Antibody substitutions against a DUF5615 domain-containing protein

The target is a DUF5615 domain-containing protein from the Bacteroidota/Chlorobiota group.

Target sequence: MRILLDECVTKRLKSALEGLEVLTVAEMKWNGVKNGKLLALCEENSFDILLTIDKNIVNQQNIEKFNISIVVFNSSSSKLEELEVFIPAFKANLNHFEKRIAYVIDKQDIQKKI

Starting antibody Fv, numbered sequentially along each chain: VH: QVQLQESGPGLVKPSETLSLTCTVSGFSVRDSESHWVRQAPGKGLEWLGVIEPSGLTEYNTPFTSRLTISVDTSKNQFSLKLSSVTAADTAVYYCAREEDDVLEHWGQGTLVTVSS VL: EIVLTQSPDFQSVTPKEKVTITCRASQSVSDYLHWYQQKPDQSPKLLIKHASQSVSGIPSRFSGSGSGTDFTLTINSLEAEDAATYYCQQLKSDPSTFGQGTKLEIK

This is the structural model for those sequences.
């Protein structure tokens, strides 16, 4: 399971995702890449999940074109302690995120978006 | 080779803003996390904060209201501003580069004295 | 905040002897624990990264061990140039924290 942390997500979140292969936009040298190109790069590099707090990605892009799952934490903050609230629900559903679909996690609730 | 160099005034008056710049070479500030650490005379190391390539920041709890860390990618620099300083802020200030979750490279440090 | 407690605070040591410095974390830092050497009027220098990984250019007499909460820096056969203050640091979570330091002096 390869997870990319979007640029808006602190790299410190990797410590809450131990046991998973987690990479950042900065580690991939993809800083500043726009969402459409980012999704294409994720697919080309065999990422399974793009993890973000950018809610606009769901509405701005044709998600169905890309063989990746998008998971959005519904957070107004990128601080680690605020993002950690979403980790239990994220981990509990890792095997249930379908490709070409976006999901929004709101604390313990997950909403599938098209 | 990776190099970091702190610069700025060595003397700051109480209640004013301490302002330092770290100029880096051998890497881009876009590629790694940039840290500030200080050491008061005769004391230990105190972590001040970090800025990620994205612009995300985290500050040590005592400094959250007074500290700003920023990056200027066009100049390959990052900066520290600490407002409302007192004599307790007299220290050697270090900039450091994070690589692989460790502060691998450090500047040589600059002494800032807060005095009337 | 993760508190790092080093032991001892100070140690006077004879050259060629083995020196052991410990660092205890108030909660697990996994292997995100690093060791630095600082000589007077110098910036800190990385000695050991990720608890036990060697660093290029550091003498092999320096080694680290541990994970989670209990960590050790070992100097096998101390040399006079090793007189310095030693710090552990965790970089697992923000705020990052340093231990209080261990000063080594040579007899």
């Amino acid at each position: 399971m390869r997870i990319l942390l979007d640029e808006c997500v602190t790299k410190r979140l990797k410590s809450a995702l131990e046991g998973l292969e987690v990479l950042t936009v900065a580690e991939m040298k993809w800083n500043g890449v726009k969402n459409g190109k980012l999704l294409a790069l994720c697919e080309e590099n065999s990422f399974d999940i793009l993890l973000t707090i950018d809610k606009n990605i769901v509405n701005q892009q044709n998600i169905e074109k890309f063989n990746i799952s998008i998971v959005v934490f519904n957070s107004s903050s990128s601080k680690l302690e605020e993002l950690e609230v979403f980790i239990p629900a994220f981990k509990a559903n890792l095997n249930h995120f379908e490709k070409r679909i976006a999901y929004v996690i709101d604390k313990q609730d997950i909403q599938k978006k098209i | 080779q990776v190099q970091l160099q702190e610069s700025g005034p060595g003397l700051v008056k109480p209640s004013e803003t301490l302002s330092l710049t770290c100029t880096v070479s051998g890497f881009s500030v876009r590629d790694s996390e940039s840290h500030w650490v200080r050491q008061a005379p005769g004391k230990g190391l105190e972590w001040l904060g970090v800025i990620e390539p994205s612009g995300l920041t985290e500050y040590n709890t005592p400094f959250t209201s007074r500290l700003t860390i920023s990056v200027d990618t066009s100049k390959n620099q990052f900066s520290l501003k600490l407002s409302s300083v007192t004599a307790a802020d007299t220290a050697v200030y270090y900039c450091a580069r994070e690589e692989d979750d460790v502060l691998e490279h450090w500047g040589q440090g600059t002494l800032v004295t807060v005095s009337s | 905040e993760i508190v790092l407690t080093q032991s001892p605070d100070f140690q006077s040591v004879t050259p060629k002897e083995k020196v052991t410095i410990t660092c205890r974390a108030s909660q697990s830092v996994s292997d995100y624990l690093h060791w630095y050497q600082q000589k007077p009027d110098q910036s800190p220098k990385l000695l050991i990264k990720h608890a036990s990984q060697s660093v290029s250019g550091i003498p092999s007499r320096f080694s680290g061990s541990g994970s989670g909460t209990d960590f050790t820096l070992t100097i096998n056969s101390l040399e006079a140039e090793d007189a310095a203050t030693y710090y552990c640091q965790q970089l697992k979570s923000d705020p990052s924290t340093f231990g209080q330091g261990t000063k080594l002096e040579i007899k």

The structures and binding effects below, however plausible, are computed rather than measured.

Step 1 is heavy-chain E98W, in CDR-H3, where Glu98 forms salt bridges with target Lys11 and Arg12. Predicted binding is much weaker than for the starting design, which is kept. The variant cannot be placed reliably on the target, probably because a bulky, neutral indole cannot pair with those positive charges.

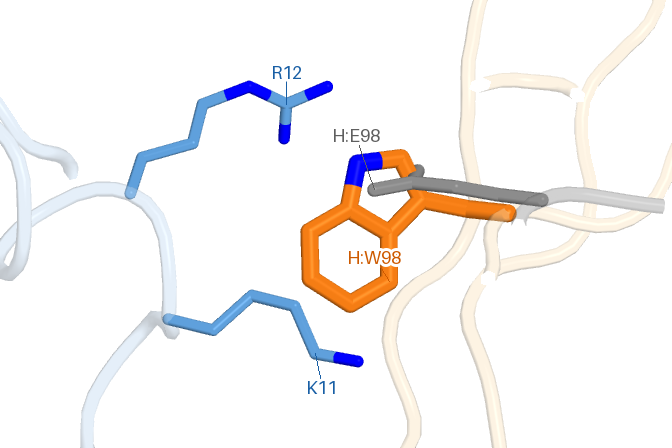
Heavy-chain E98W, with the old side chain in gray, the new one in orange, and target Lys11 and Arg12 in blue. These views use one predicted model apiece and draw its polar contacts as dashes; a bond that most other predictions lack is treated as absent in the text.

Step 2 tries heavy-chain V50L+E98L. Val50, in CDR-H2, only grazes target Arg12, one of Glu98's salt-bridge partners. The pair gives far weaker predicted binding and is dropped. No dependable pose emerges. The lost charge is again a suspect, though the two substitutions cannot be separated.

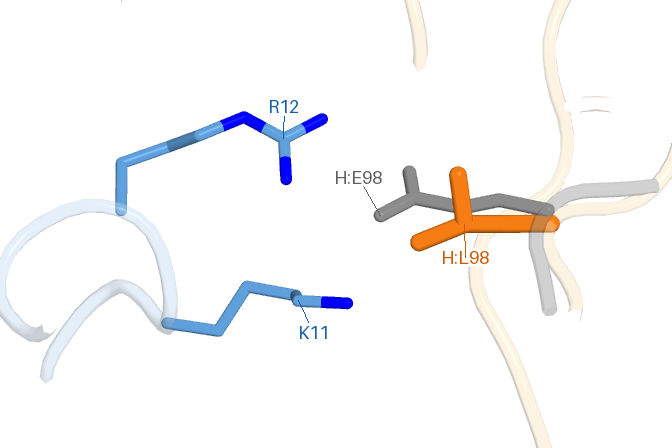
Heavy-chain E98L beside target Lys11 and Arg12, with the variant overlaid on the earlier design's pose.

Step 3, heavy-chain D101F, replaces a CDR-H3 aspartate that forms a salt bridge with target Lys11. Predicted binding is stronger, and this becomes the best design so far. Phe101 lies against target Lys11, Arg12 and Lys14. Lysine and arginine have hydrocarbon stems beneath their charged tips, and covering them with a ring may be worth more than the salt bridge, especially as heavy-chain Glu33 and Glu98 already pair with Lys11.

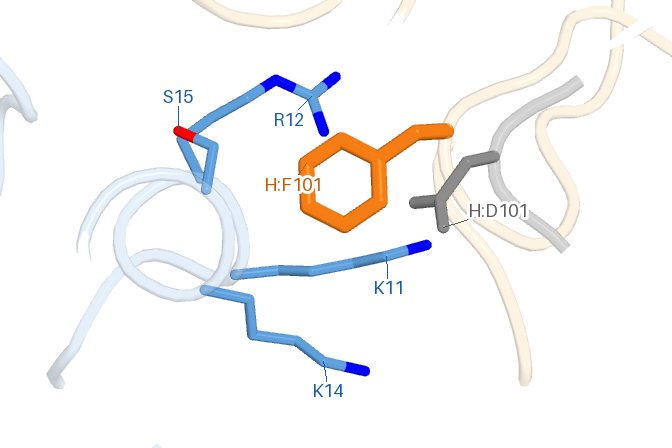
Heavy-chain D101F with target Lys11, Arg12, Lys14 and Ser15.

Step 4 combines heavy-chain E98N + light-chain S30M. Glu98 pairs with target Lys11 and Arg12, while Ser30, in CDR-L1, just reaches target Glu18. Against the Phe101 design, predicted binding is much weaker. The pose is uncertain. Asparagine is small and polar, so missing charge looks a likelier problem than bulk at position 98, but the methionine may contribute.

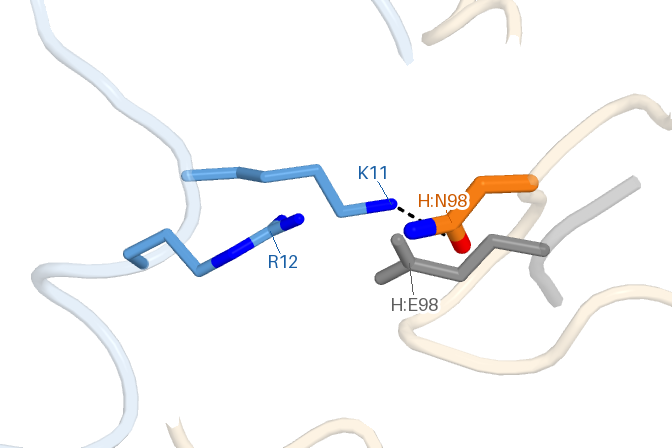
Heavy-chain E98N with target Lys11 and Arg12.

In step 5, light-chain K92S shortens a CDR-L3 lysine that brushes target Arg12, Ser15 and Leu80. The result is far weaker predicted binding, with no trustworthy structure of the complex. The lysine's faint contacts do not explain so large a loss.

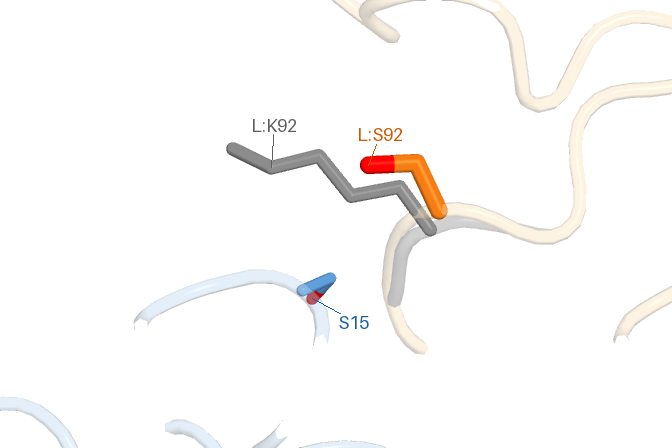
Light-chain K92S with target Ser15.

Step 6, light-chain K92Y, puts a ring in place of that same loosely contacting lysine. Predicted binding is weaker, so Lys92 stays. Tyr92 rests on target Ser15, but heavy-chain Phe101 loses its packing against target Arg12. The loss is milder than with serine, suggesting that size partly makes up for the lysine while its charge may also matter.

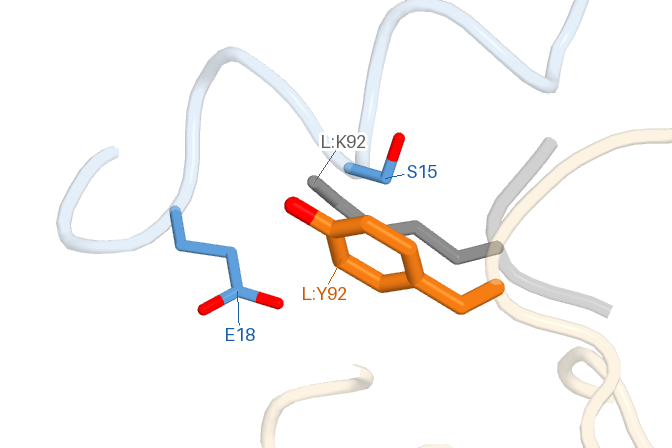
Light-chain K92Y with target Ser15 and Glu18.

Step 7 is heavy-chain S54Y, in CDR-H2, where Ser54 sits against target Glu7. Here predicted binding turns out much weaker. Tyr54 contacts target Glu7 and Cys8, but heavy-chain Glu52 loses its hydrogen bond to the target Lys11 backbone, and heavy-chain Pro53 comes off target Ala26. The large ring probably shifts how the loop sits.

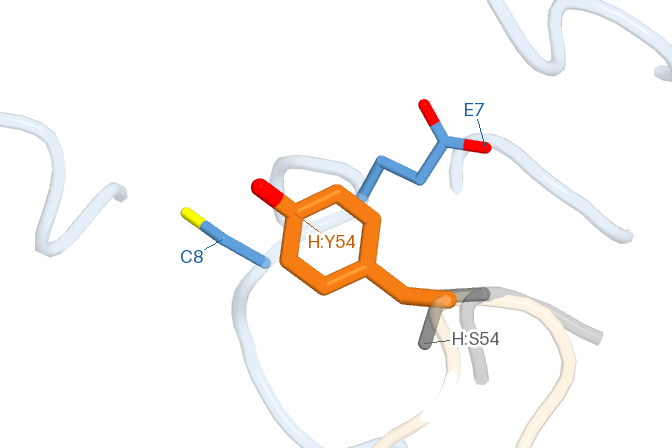
Heavy-chain S54Y with target Glu7 and Cys8.

Step 8 makes heavy-chain E52W+S54K. Glu52 lies against target Thr10 and hydrogen-bonds to it and to the Lys11 backbone, while Ser54 touches target Glu7. Binding is predicted to be far weaker, and the antibody has no reliable placement. Lost hydrogen bonds and crowding are both plausible, and neither substitution can be blamed alone.

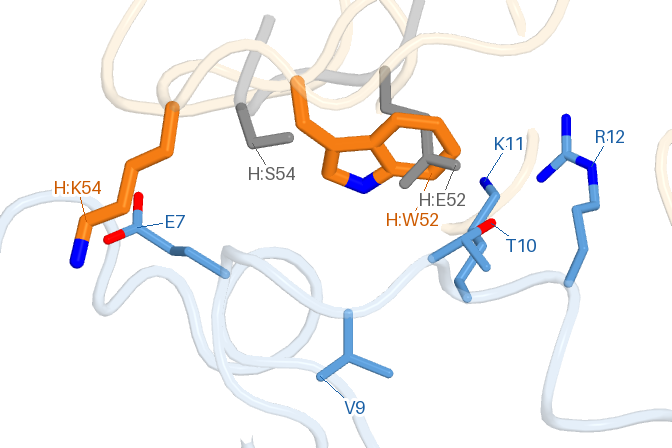
Heavy-chain E52W+S54K with target Glu7, Val9, Thr10, Lys11 and Arg12.

Step 9, heavy-chain E98Y, exchanges the glutamate bridging target Lys11 and Arg12 for tyrosine. Predicted binding is much weaker, with no convincing pose. A hydroxyl apparently cannot stand in for a carboxylate. Every replacement tried here removes the negative charge, which is the simplest shared explanation.

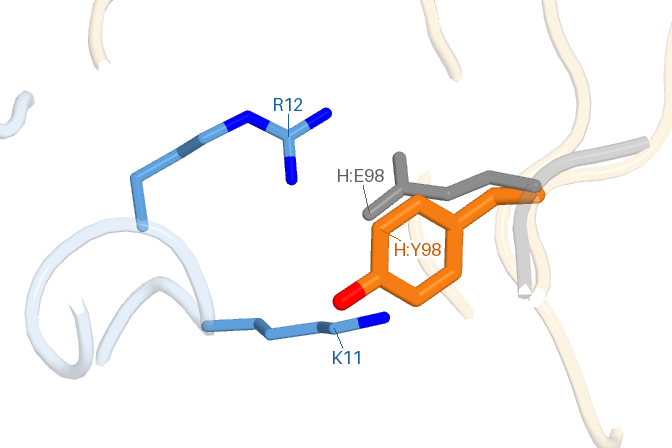
Heavy-chain E98Y overlaid on the earlier design's pose, beside target Lys11 and Arg12.

Step 10 pairs heavy-chain F101S + light-chain K92Y. Phe101 covers target Lys11, Arg12 and Lys14, and Lys92 skims target Arg12, Ser15 and Leu80. Together they make predicted binding far weaker, and the new contacts are uncertain. K92Y alone costs less, so removing the phenyl ring probably adds to the damage.

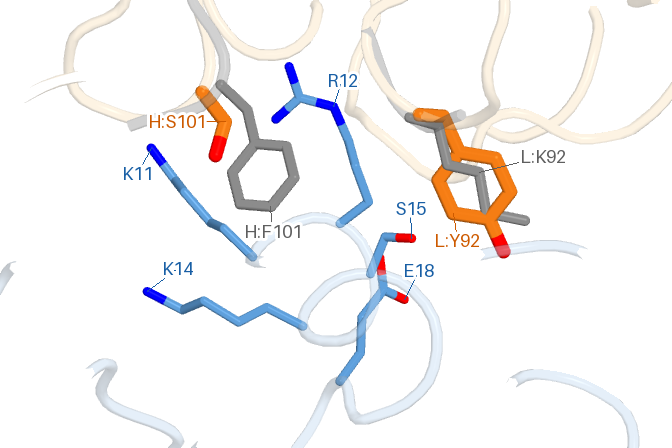
Heavy-chain F101S + light-chain K92Y overlaid on the earlier design's pose, with target Lys11, Arg12, Lys14, Ser15 and Glu18.

Step 11 is heavy-chain R30Q+F101V. Arg30, in CDR-H1, makes only glancing contact with target Ala26 and Asn31, whereas Phe101 spans target Lys11, Arg12 and Lys14. Predicted binding comes out much weaker, without a dependable pose. Valine is hydrophobic but may be too short to cover that patch, although the glutamine's share is unknown.

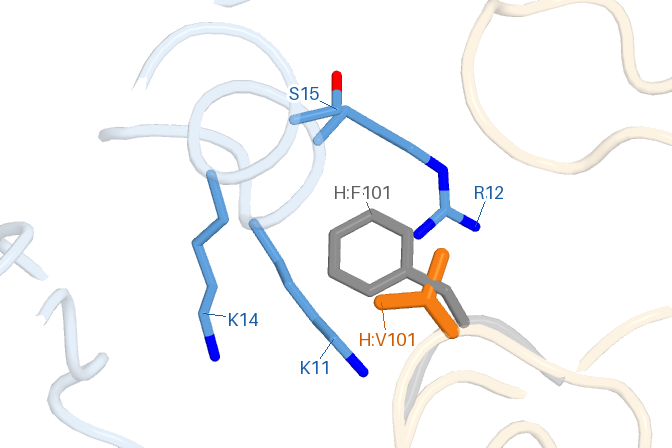
Heavy-chain F101V overlaid on the earlier design's pose, with target Lys11, Arg12, Lys14 and Ser15.

In step 12, light-chain Y32H changes a CDR-L1 tyrosine that leans on target Ser15 and Glu18. This gives weaker predicted binding. His32 hardly reaches Glu18, and heavy-chain Glu58 loses its packing against target Lys79. The smaller, more polar ring probably covers this end of the target helix less well.

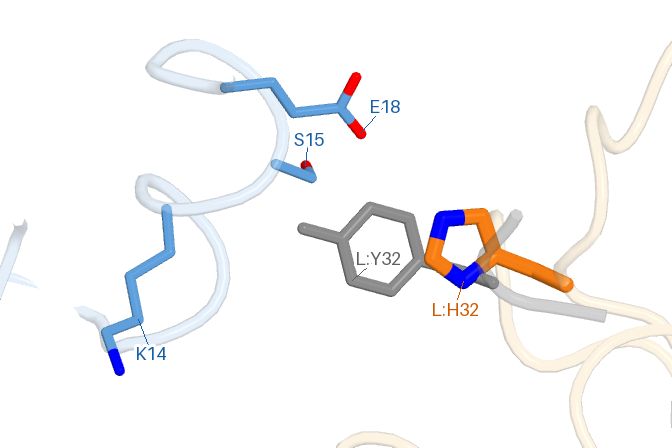
Light-chain Y32H with target Lys14, Ser15 and Glu18.

Step 13 combines heavy-chain R30T + light-chain D94Y. Arg30 grazes target Ala26 and Asn31, and Asp94, in CDR-L3, lies against target Arg12 in a salt bridge. Binding is predicted to be stronger, so both join Phe101 in the best design so far. Thr30 keeps the same faint contacts, while Tyr94 rests against Arg12 and hydrogen-bonds to it. Heavy-chain Glu52 gives up its bond to the target Lys11 backbone, and heavy-chain Leu56 its packing with target Thr10 and Ser78. Tyrosine's broad, partly polar surface suits arginine and may explain the gain, but neither substitution is tested alone.

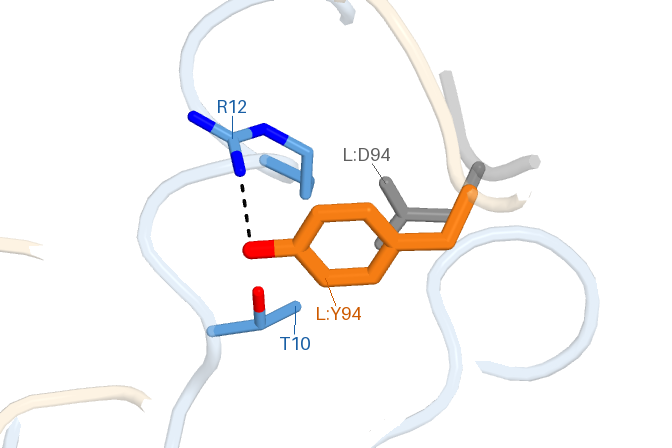
Light-chain D94Y with target Thr10 and Arg12.

Step 14 tries heavy-chain E58Q + light-chain K92Y. In the updated design, Glu58 of CDR-H2 just touches target Lys79, and Lys92 rests on target Ser15. Predicted binding is far weaker, and the complex is poorly defined. K92Y is already unfavorable in step 6, and neutralizing an acid near Lys79 may compound that.

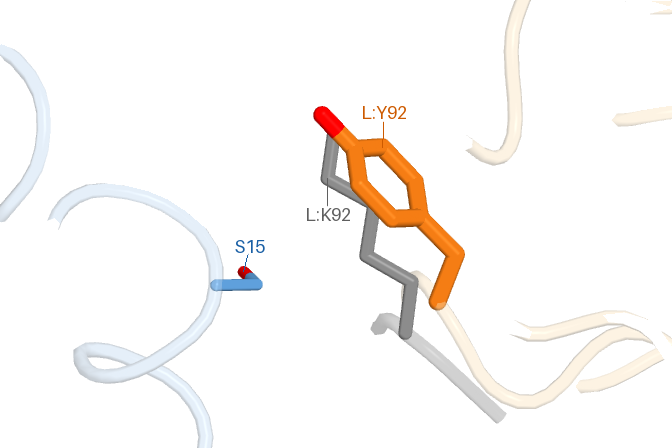
Light-chain K92Y with target Ser15.

Step 15 applies heavy-chain F101S alone, removing the ring over target Lys11, Arg12 and Lys14. The outcome is much weaker predicted binding. Ser101 scarcely meets Lys11 and Arg12, and light-chain Tyr32 and Tyr94 lose their hydrogen bonds to target Glu18 and Arg12, respectively. A new backbone hydrogen bond from heavy-chain Thr30 to target Asn31 does not compensate. The ring seems to steady neighboring contacts as well as making its own.

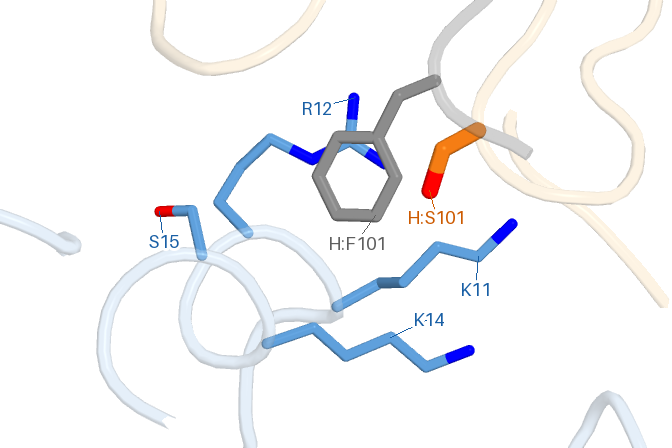
Heavy-chain F101S with target Lys11, Arg12, Lys14 and Ser15.

Step 16, heavy-chain E33A, trims a CDR-H1 glutamate that lies along target Lys11 and forms a salt bridge with it. Predicted binding becomes far weaker. Ala33 has no consistent contact, although heavy-chain Glu52 regains its bond to the Lys11 backbone and light-chain Leu91 settles against target Arg12. Lys11 probably needs this acidic partner even with heavy-chain Glu98 present.

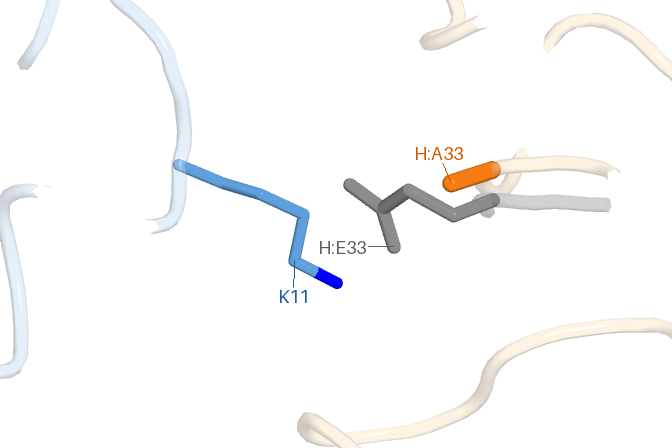
Heavy-chain E33A with target Lys11.

In step 17, light-chain Y94P replaces the tyrosine that contacts and hydrogen-bonds to target Arg12. Predicted binding is about the same, and Tyr94 is retained. Pro94 still sits against Arg12, without the hydrogen bond, and light-chain Lys92 loses its packing with target Ser15. Heavy-chain gains may offset this: Glu52 bonds to the target Lys11 backbone, Leu56 meets target Thr10, and Glu58 forms a salt bridge with target Lys79.

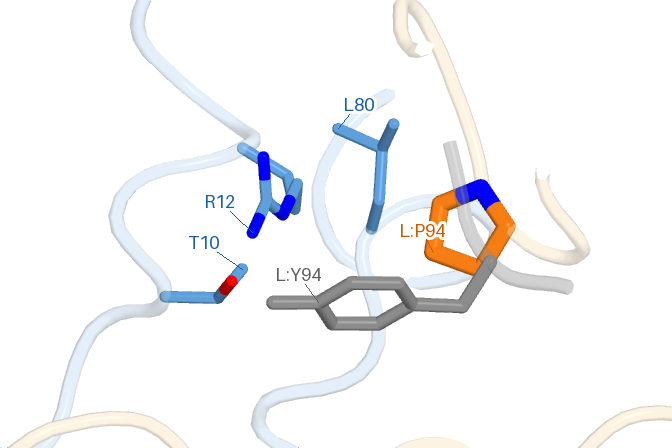
Light-chain Y94P with target Thr10, Arg12 and Leu80.

Step 18 is light-chain S30K, at the serine that only brushes target Glu18. Predicted binding is stronger, and the substitution is kept. Lys30 forms a salt bridge with Glu18 and a hydrogen bond to the target Ser15 backbone. Its length and positive charge likely suit this spot, and may ease repulsion between Glu18 and nearby light-chain Asp31.

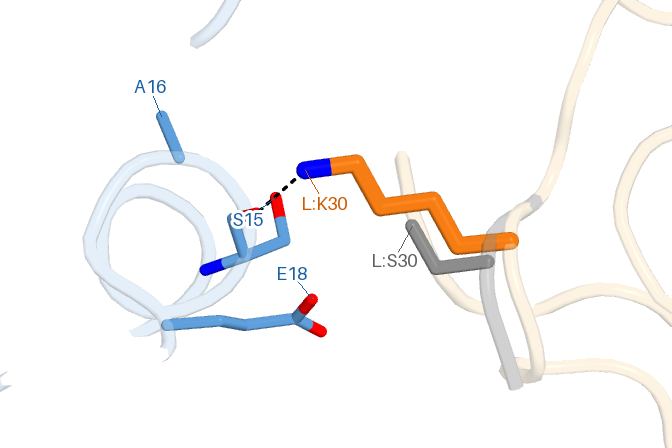
Light-chain S30K with target Ser15, Ala16 and Glu18.

The best design overall carries heavy-chain R30T+D101F and light-chain S30K+D94Y, and its predicted binding is much stronger than the starting design's.

Final sequence: VH: QVQLQESGPGLVKPSETLSLTCTVSGFSVTDSESHWVRQAPGKGLEWLGVIEPSGLTEYNTPFTSRLTISVDTSKNQFSLKLSSVTAADTAVYYCAREEDFVLEHWGQGTLVTVSS VL: EIVLTQSPDFQSVTPKEKVTITCRASQSVKDYLHWYQQKPDQSPKLLIKHASQSVSGIPSRFSGSGSGTDFTLTINSLEAEDAATYYCQQLKSYPSTFGQGTKLEIK

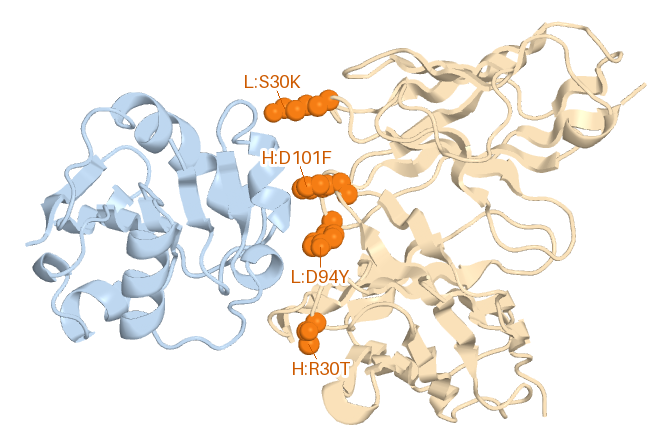
The final complex, with the target in pale blue, the antibody in pale orange and the side chains that differ from the start as orange spheres.

The predictions favor a binder that meets target Lys11 and Arg12 with both charge and packing. That means glutamates at heavy-chain 33 and 98, a phenyl ring at heavy-chain 101 that extends to target Lys14, and a side chain at light-chain 94 that lies against Arg12, where tyrosine and proline do about equally well. Around target Ser15 and Glu18, they favor light-chain Lys30, Tyr32 and Lys92, the last of which also pairs with target Glu84 in the final model. Heavy-chain Glu52, Pro53 and a small Ser54 fit against target Thr10, Ala26 and Glu7, while heavy-chain Asp31, never varied, pairs with target Lys29.

The changes to avoid, by these predictions, are neutralizing heavy-chain 33 or 98, shrinking the rings at heavy-chain 101 or light-chain 32, adding bulk at heavy-chain 54, and replacing light-chain Lys92, however slight its contacts look.